# Editing a minibinder against the small subunit of nitrite reductase

The starting design is a 94-residue minibinder against the nitrite reductase (NADH) small subunit.

Starting design: LNKNRIIIRYSKKFQEFMKKIYDDDKLNEKFQKLMEEFLEVSEKSDREETKKFMKENSIKFAKENGLKPEYVYLILAMASAPPFLEDIGDEPVQ

Target: MSQSNVVRIEAQRANQNPALWQALCSREDLVANSGVVAWHEGAQVALFHLPDSQDKTLYAIDNRDPKSGANVIGRGIVGSLKGELVIASPLYKQHFRLEDGSCLEYPEQCLRVWPVRLNGDVVEIGVSSAG

Co-folded model of the target and the binder:
Amino acid sequence: MSQSNVVRIEAQRANQNPALWQALCSREDLVANSGVVAWHEGAQVALFHLPDSQDKTLYAIDNRDPKSGANVIGRGIVGSLKGELVIASPLYKQHFRLEDGSCLEYPEQCLRVWPVRLNGDVVEIGVSSAG
Amino acid sequence: LNKNRIIIRYSKKFQEFMKKIYDDDKLNEKFQKLMEEFLEVSEKSDREETKKFMKENSIKFAKENGLKPEYVYLILAMASAPPFLEDIGDEPVQ
């Protein structure tokens, strides 16, 4: 029996050691400080490349706005609020943390995040959230 | 399926367009109303009628608000459920 709340909590912070890494796109497909959208396993994944970040420079987050269902997150504005990297929905202005997809304004709203990395010139995404 | 397919990547001008909608409360309220109406139409109509709504209303909204209709159309095409992937090219017009 699937329990939706448990699944959402576990998906919020992406598994840093997925079982497998899959090639998703190339480094050259990324746009600095902006979202690009890739198709992955039936989902639209918004990729944000933040080359000036001191720690993690690449994030993958769901493109679908959880309030409306509109696929607009990759078109949003990247910023920093209260010391955290966030993406602002261009539709309703709510802010989602890039690290785990949680929403600052509305705790019931959450975006799925995926583990991603740069492996040389290849952008890789972690396979399966079962890990 | 080609898992390396980038659906969309947008220009600096498109980023500025989205920021304009985000920063202007009056424009943002109008945009929210357009989006809500569009999503309702998308649920109730077949995809050909939905696409017609997108074309007509992106032009209308853009003209009323001094915006480029191509950018408004692209947002609607991505935002629908399901999205109009064939209309979401590599990037909007420059």

The binder's strand pairs with the backbone of target Val37. Its first and fourth helices meet target Arg75, and its second lies along the target loops bearing Ala70 and Pro90 to Lys93. All structures and outcomes here are predicted rather than measured, and real binding may differ.

Each round edits the template, meaning the best design so far. Edited residues always belong to the binder.

## Round 1: I7V, R9M, A81Y

Q: Ile7 rests on target Val37, Trp39 and Gln44, Arg9 grazes target Asp29, and Ala81 has no steady partner. Is this variant predicted to bind less well than the template?

A: Yes, less well. It has no reliable pose, so contacts cannot explain the loss.

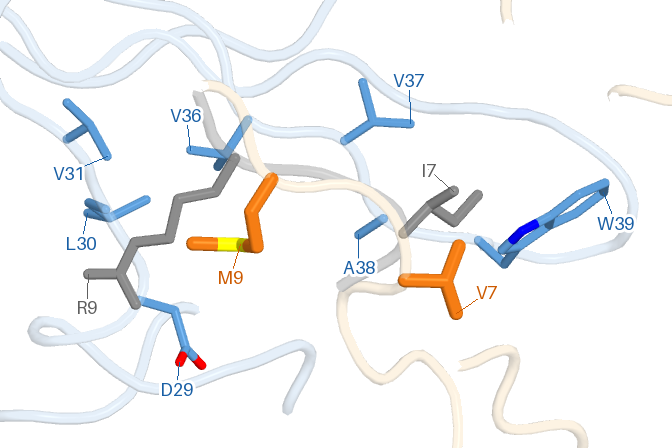
I7V and R9M near target Asp29, Val37 and Trp39, with old side chains gray, new ones orange and target residues blue. The close-ups each come from a single predicted structure, whose polar contacts are dashed; the text follows the consensus of the predictions, so the two can differ.

## Round 2: M78I, S80A

Q: Met78 lies against target Arg75, and Ser80 makes a backbone hydrogen bond with target Asn71. True or false: these edits change predicted binding very little.

A: False; it improves, and this becomes the template. Both new residues only brush target Asn71, but binder Ala81 now bonds to it and binder Pro82 reaches target Trp39, suggesting a better-seated loop.

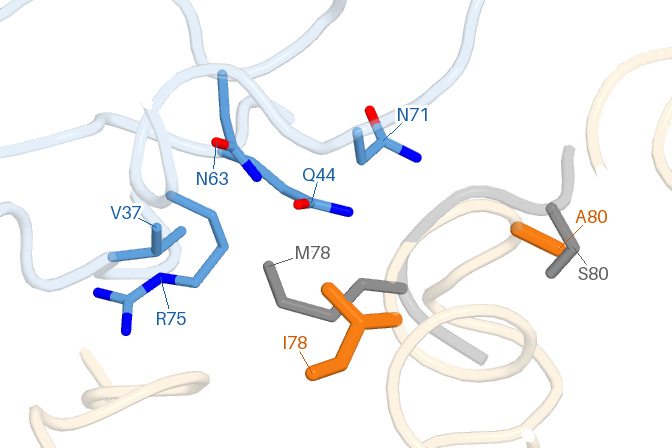
M78I and S80A near target Asn71 and Arg75.

## Round 3: I8Y, Y10M, I75V

Q: Ile8 touches target Val37 and Arg75, Tyr10 target Val31 and Ser34, and Ile75 target Val72. Say whether these edits raise predicted binding.

A: They don't; they lower it sharply. Tyr8 bonds to target Asn63 and Met10 to target Ser34 and Gly35, but Val75 loses contact. Binder Phe31 also leaves target Leu91, so the strand's gains may come at the helices' expense.

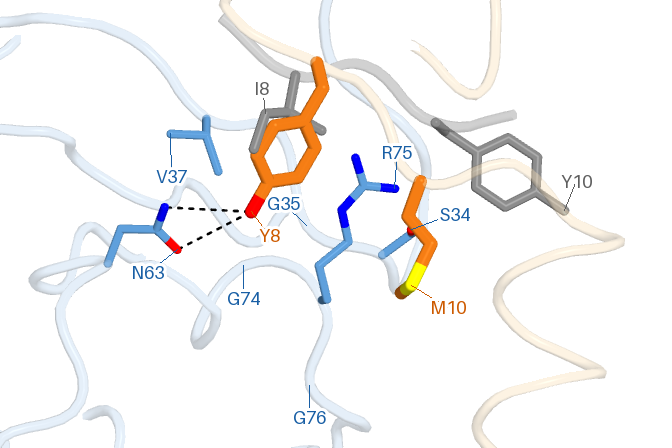
I8Y and Y10M near target Gly35, Asn63 and Arg75.

## Round 4: Y10M, I75V

Q: Tyr10 meets target Val31 and Ser34, and Ile75 meets target Val72. Does predicted binding go up, down or stay flat?

A: Down. Met10 shifts to target Arg75, and the shorter Val75 scarcely reaches target Val72, probably loosening the fit. The drop is milder than in round 3, so I8Y adds harm in this setting.

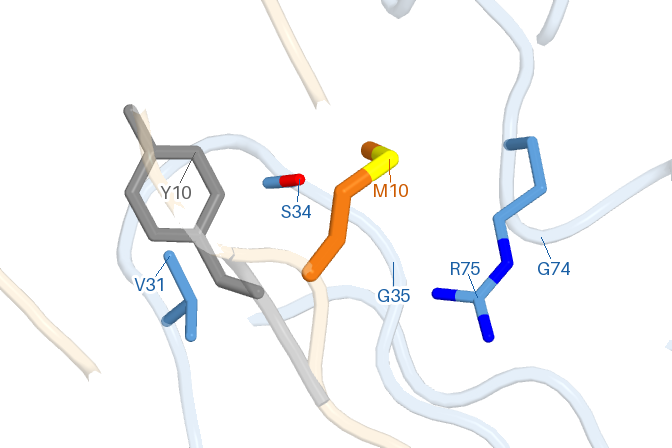
Y10M near target Val31, Ser34 and Arg75.

## Round 5: F14M, Q32T

Q: Phe14 leans on target Arg75, while Gln32 touches target Leu91 and Tyr92. Is this variant expected to bind less well?

A: No, better, and both edits are kept. Met14 still meets target Arg75, and Thr32 preserves a hydrogen bond to target Leu91's backbone. Slimmer or shorter side chains may settle more easily, though neither edit can be credited alone.

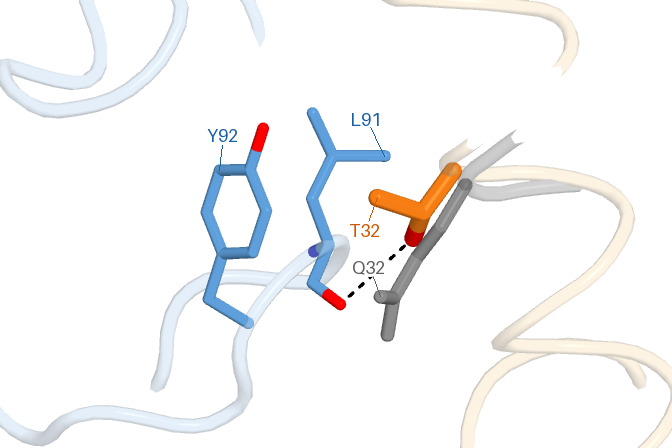
Q32T beside target Leu91 and Tyr92.

## Round 6: I7T, I75L

Q: Ile7 nestles against target Val37, Ala38, Trp39 and Gln44, and Ile75 now skims target Val72 and Arg75. True or false: modelled binding hardly changes.

A: False; it deteriorates greatly. Thr7 keeps the backbone pairing but trades that patch for target Val36, while Leu75 only grazes target Arg75. Threonine is probably too small and polar here.

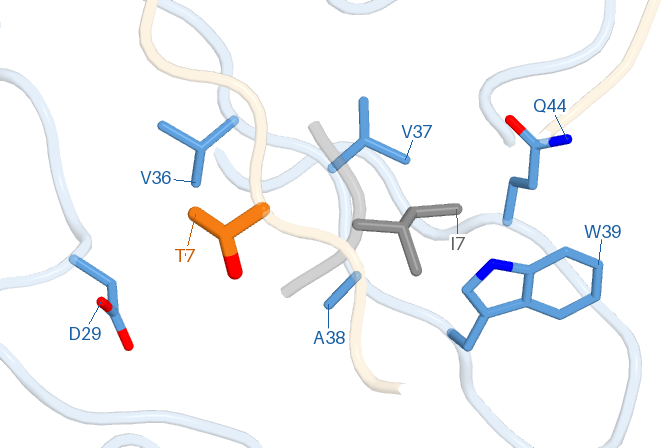
I7T near target Val36, Val37 and Trp39.

## Round 7: S11D, L39K

Q: Ser11 brushes target Arg75, and Leu39 covers target Ser68 and Ala70. Say whether these edits raise computed binding.

A: They don't; it falls steeply. Asp11 forms no salt bridge, and both Lys39 and binder Met35 lose target Ala70. A charged side chain likely suits that small nonpolar spot poorly.

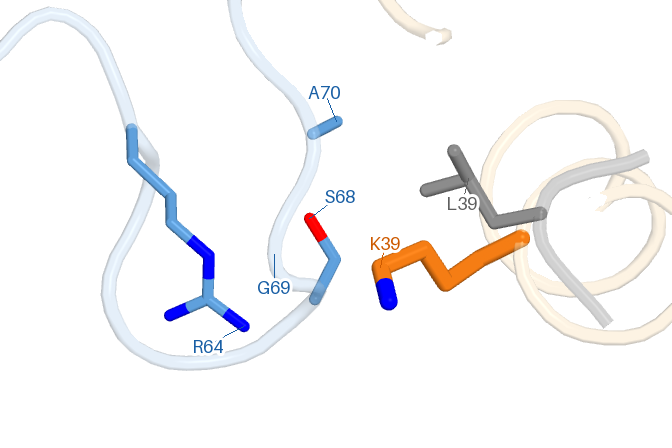
L39K near target Ser68 and Ala70.

## Round 8: N4Y, L39Y

Q: Asn4 hydrogen-bonds to target Gln22, Ala23 and His40, and Leu39 sits on target Ser68 and Ala70. Up, down or flat: where does predicted binding go?

A: Far down. No dependable pose emerges, so crowding by the two rings is only a guess.

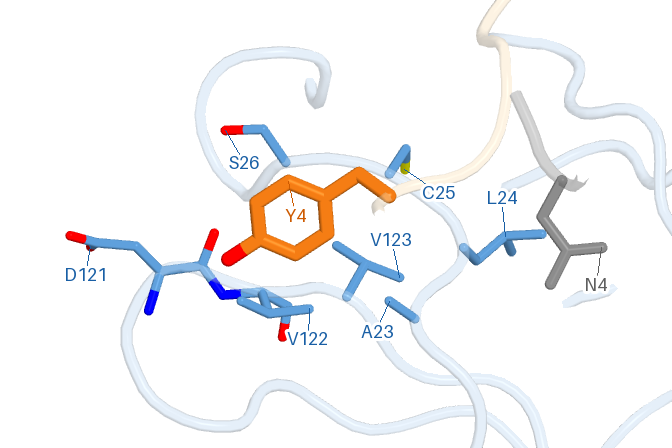
N4Y, laid onto the template's pose, near target Ala23 and Leu24.

## Round 9: Q15D, I78V

Q: Gln15 rests on target Arg75, and Ile78 skims target Asn71 and Arg75. Is this variant predicted to bind less well?

A: No, about as well, and the template stays. Asp15 forms a salt bridge with target Arg75, and Val78 a backbone bond with target Gln44. Contacts lost by binder Arg5 and Ile6 may cancel those gains.

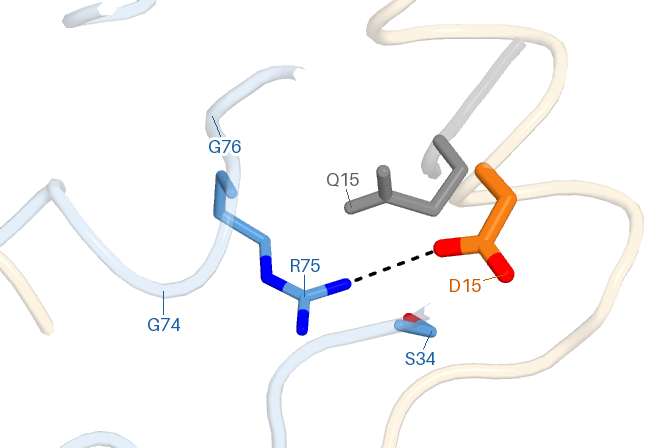
Q15D near target Ser34 and Arg75.

## Round 10: N4R, I6R, E36D

Q: Asn4 bonds to target Gln22, Ala23 and His40; Ile6 touches target Cys25, Asp29, Val36 and Ala38; Glu36 bonds to target Tyr92. True or false: expected binding changes little.

A: False; it deteriorates badly. Asp36 keeps its bond, but Arg4 disengages, Arg6 makes only glancing contact, and binder Arg5 and Ile7 lose their backbone pairing. Replacing a hydrophobic anchor with a long, charged side chain plausibly unseats the strand.

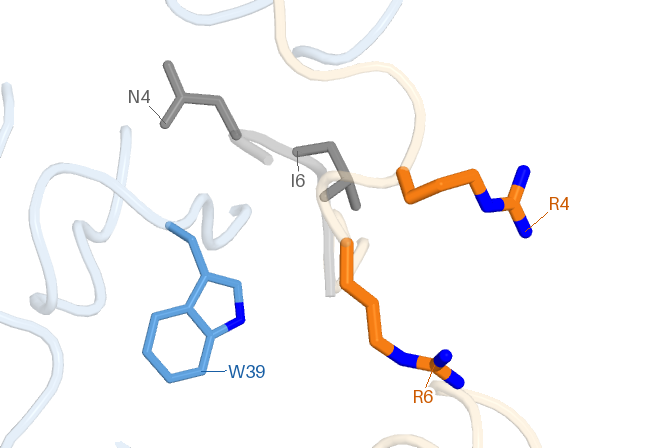
N4R and I6R with target Trp39, the old binder laid onto the new pose.

## Round 11: I7L, N28F, E36Y

Q: Ile7 fills the patch around target Trp39, Asn28 bonds to target Pro90's backbone, and Glu36 to target Tyr92. Say whether predicted binding rises.

A: It doesn't; it drops sharply. Leu7 and Tyr36 retain their partners, while Phe28 spreads over target Pro90 to Lys93 without the hydrogen bond. That loss may matter, but no edit is isolated.

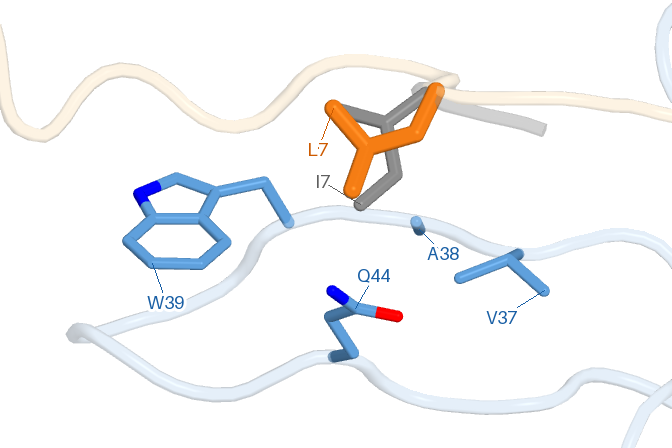
I7L against target Val37, Ala38, Trp39 and Gln44.

## Round 12: I8Y, Y10M, I75V

Q: In the current template, Ile8 touches target Val37, Tyr10 meets target Val31 and Ser34, and Ile75 grazes target Val72 and Arg75. Is modelled binding up, down or flat?

A: Up, and all three edits join the template. Tyr8 adds packing against target Gly74 and Arg75 and bonds to the latter's backbone. Met10 pairs with target Gly35's backbone, and Val75 stays peripheral.

These same edits fare badly in round 3, and only F14M and Q32T separate the two templates. Perhaps removing binder Phe14's ring leaves room for tyrosine beside target Arg75.

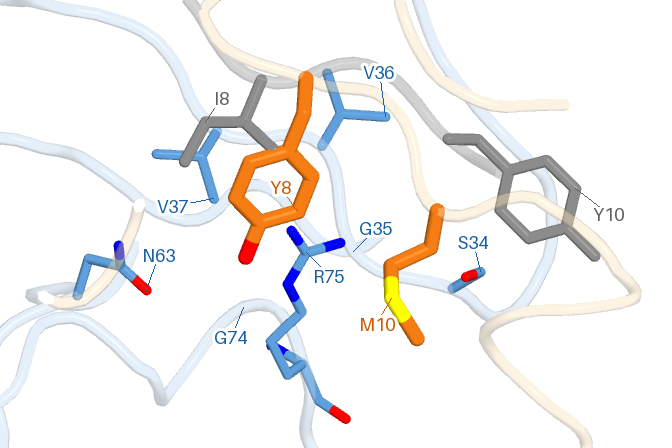
I8Y and Y10M near target Gly35, Gly74 and Arg75.

## Round 13: F31Q, L74K, L85K

Q: Phe31 presses on target Leu91, while Leu74 and Leu85 skim target Arg75 and Trp39, respectively. Is this variant expected to bind less well?

A: Yes, far less well. Gln31 hardly reaches target Leu91, Lys74 makes a backbone bond with target Arg75, and Lys85 has no steady partner. Lost hydrophobic cover and extra positive charge near arginine could both contribute.

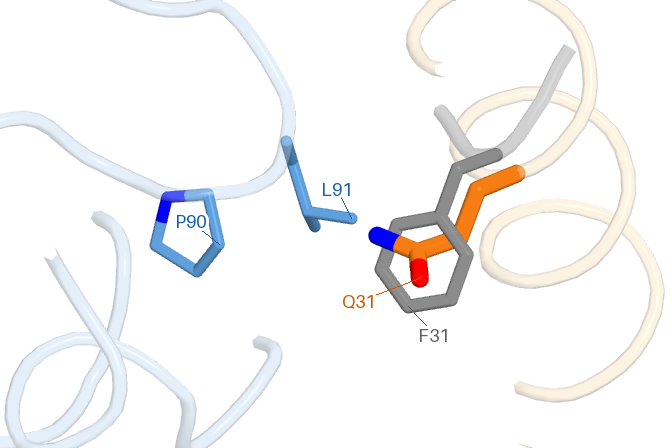
F31Q beside target Pro90 and Leu91.

## Round 14: D25Y, N28Y

Q: Asp25 forms a salt bridge with target Lys93, and Asn28 bonds to target Pro90's backbone. True or false: predicted binding barely moves.

A: False; it deteriorates greatly. Tyr28 bonds along the target loop, but Tyr25 loses the salt bridge and binder Tyr22 leaves target His95. As in round 11, a ring at position 28 may be too bulky despite its added contacts.

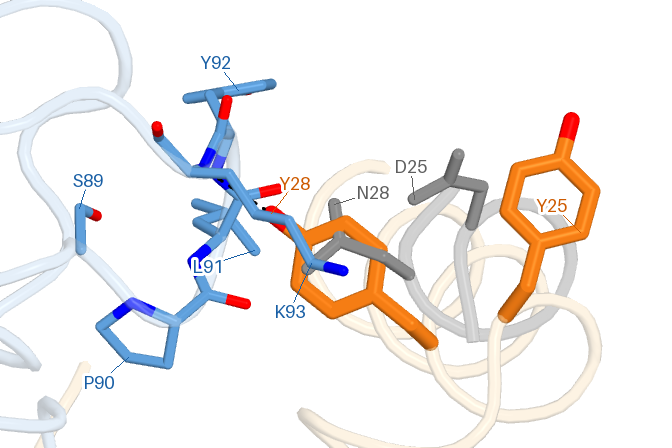
D25Y and N28Y along target Ser89 to Lys93.

## Round 15: Y8E, M35I, V75E

Q: Tyr8 lies on target Val37, Gly74 and Arg75, Met35 spans target Ala70 and Leu91, and Val75 brushes target Val72 and Arg75. Say whether these edits raise computed binding.

A: They don't; they lower it. Both glutamates form salt bridges with target Arg75, but the ring's packing disappears and Ile35 misses target Ala70. Charge pairing apparently cannot repay the lost fit.

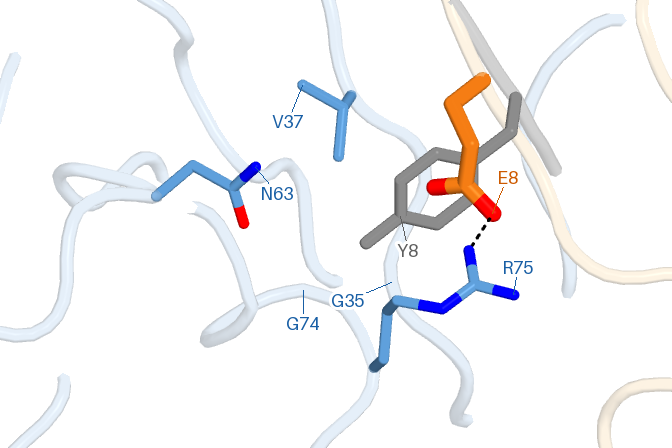
Y8E near target Val37 and Arg75.

## Round 16: Y8H, P83L

Q: Tyr8 touches target Val37 and Gly74 and bonds to target Arg75's backbone, while Pro83 rests on target Trp39. Up, down or flat for predicted binding?

A: Down. His8 loses that bond and target Gly74, perhaps because it is shorter, and Leu83 leaves target Trp39. Either edit could be responsible.

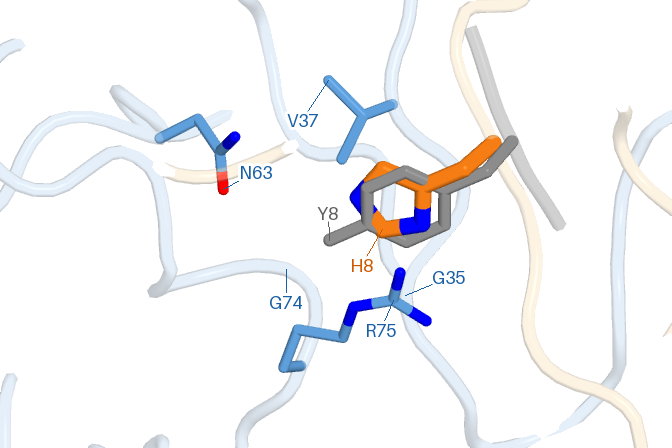
Y8H near target Val37, Gly74 and Arg75.

## Round 17: M18L, T32V

Q: Met18 bridges target Arg75 and Pro90, and Thr32 bonds to target Tyr92's backbone. Is this variant predicted to bind less well?

A: Yes, much less well. Leu18 misses target Pro90, Val32 touches target Leu91 and Tyr92 without bonding, and binder Tyr22 loses target His95. Methionine's reach, threonine's hydroxyl or both probably help seat the helices.

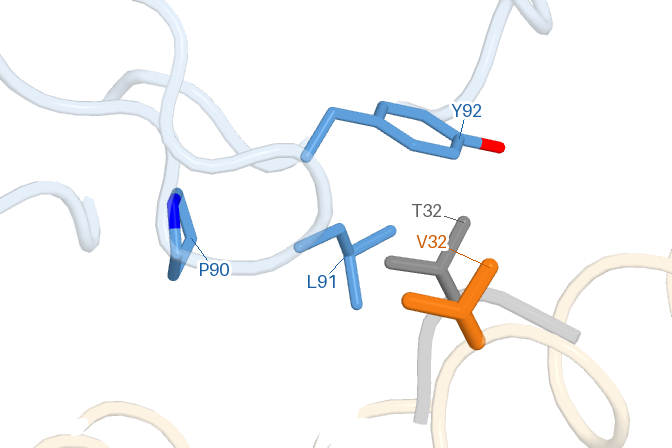
T32V beside target Pro90, Leu91 and Tyr92.

## What this target wants

The best design comes from round 12 and is predicted to bind far better than the start. It carries I8Y, Y10M, F14M, Q32T, I75V, M78I and S80A.

Final design: LNKNRIIYRMSKKMQEFMKKIYDDDKLNEKFTKLMEEFLEVSEKSDREETKKFMKENSIKFAKENGLKPEYVYLVLAIAAAPPFLEDIGDEPVQ

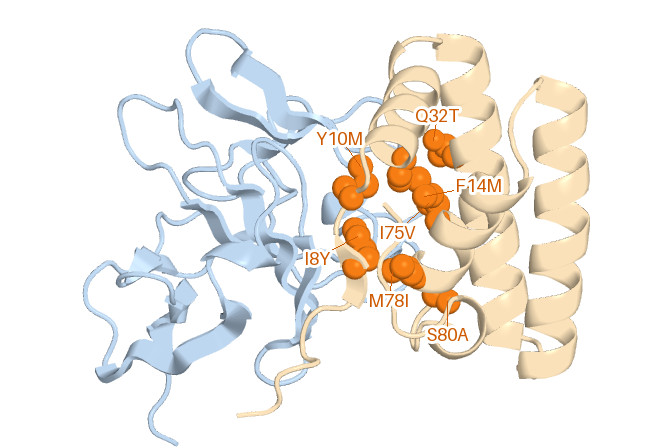
The final complex, with the target pale blue, the binder pale orange and side chains that differ from the start as orange spheres.

The predictions favor a binder strand paired with target Val37 and anchored by isoleucines at positions 6 and 7. Around target Arg75, they favor binder Tyr8 accompanied by flexible methionines at 10, 14 and 18. Variants adding salt bridges to that arginine bring no net gain.

Along target Pro90 to Lys93, they favor compact polar binder residues: Asp25 for charge pairing, and Asn28 and Thr32 for bonds to the backbone. Binder Phe31, Met35 and Leu39 supply hydrophobic cover for target Leu91 and Ala70, while binder Ala79 and Ala80 offer their backbones to target Asn71.

Because the edits come in groups, warnings about single positions are inferences. Still, the predictions argue against charged or polar replacements at binder positions 6, 7, 31 and 39, and against bulky rings at 25 and 28.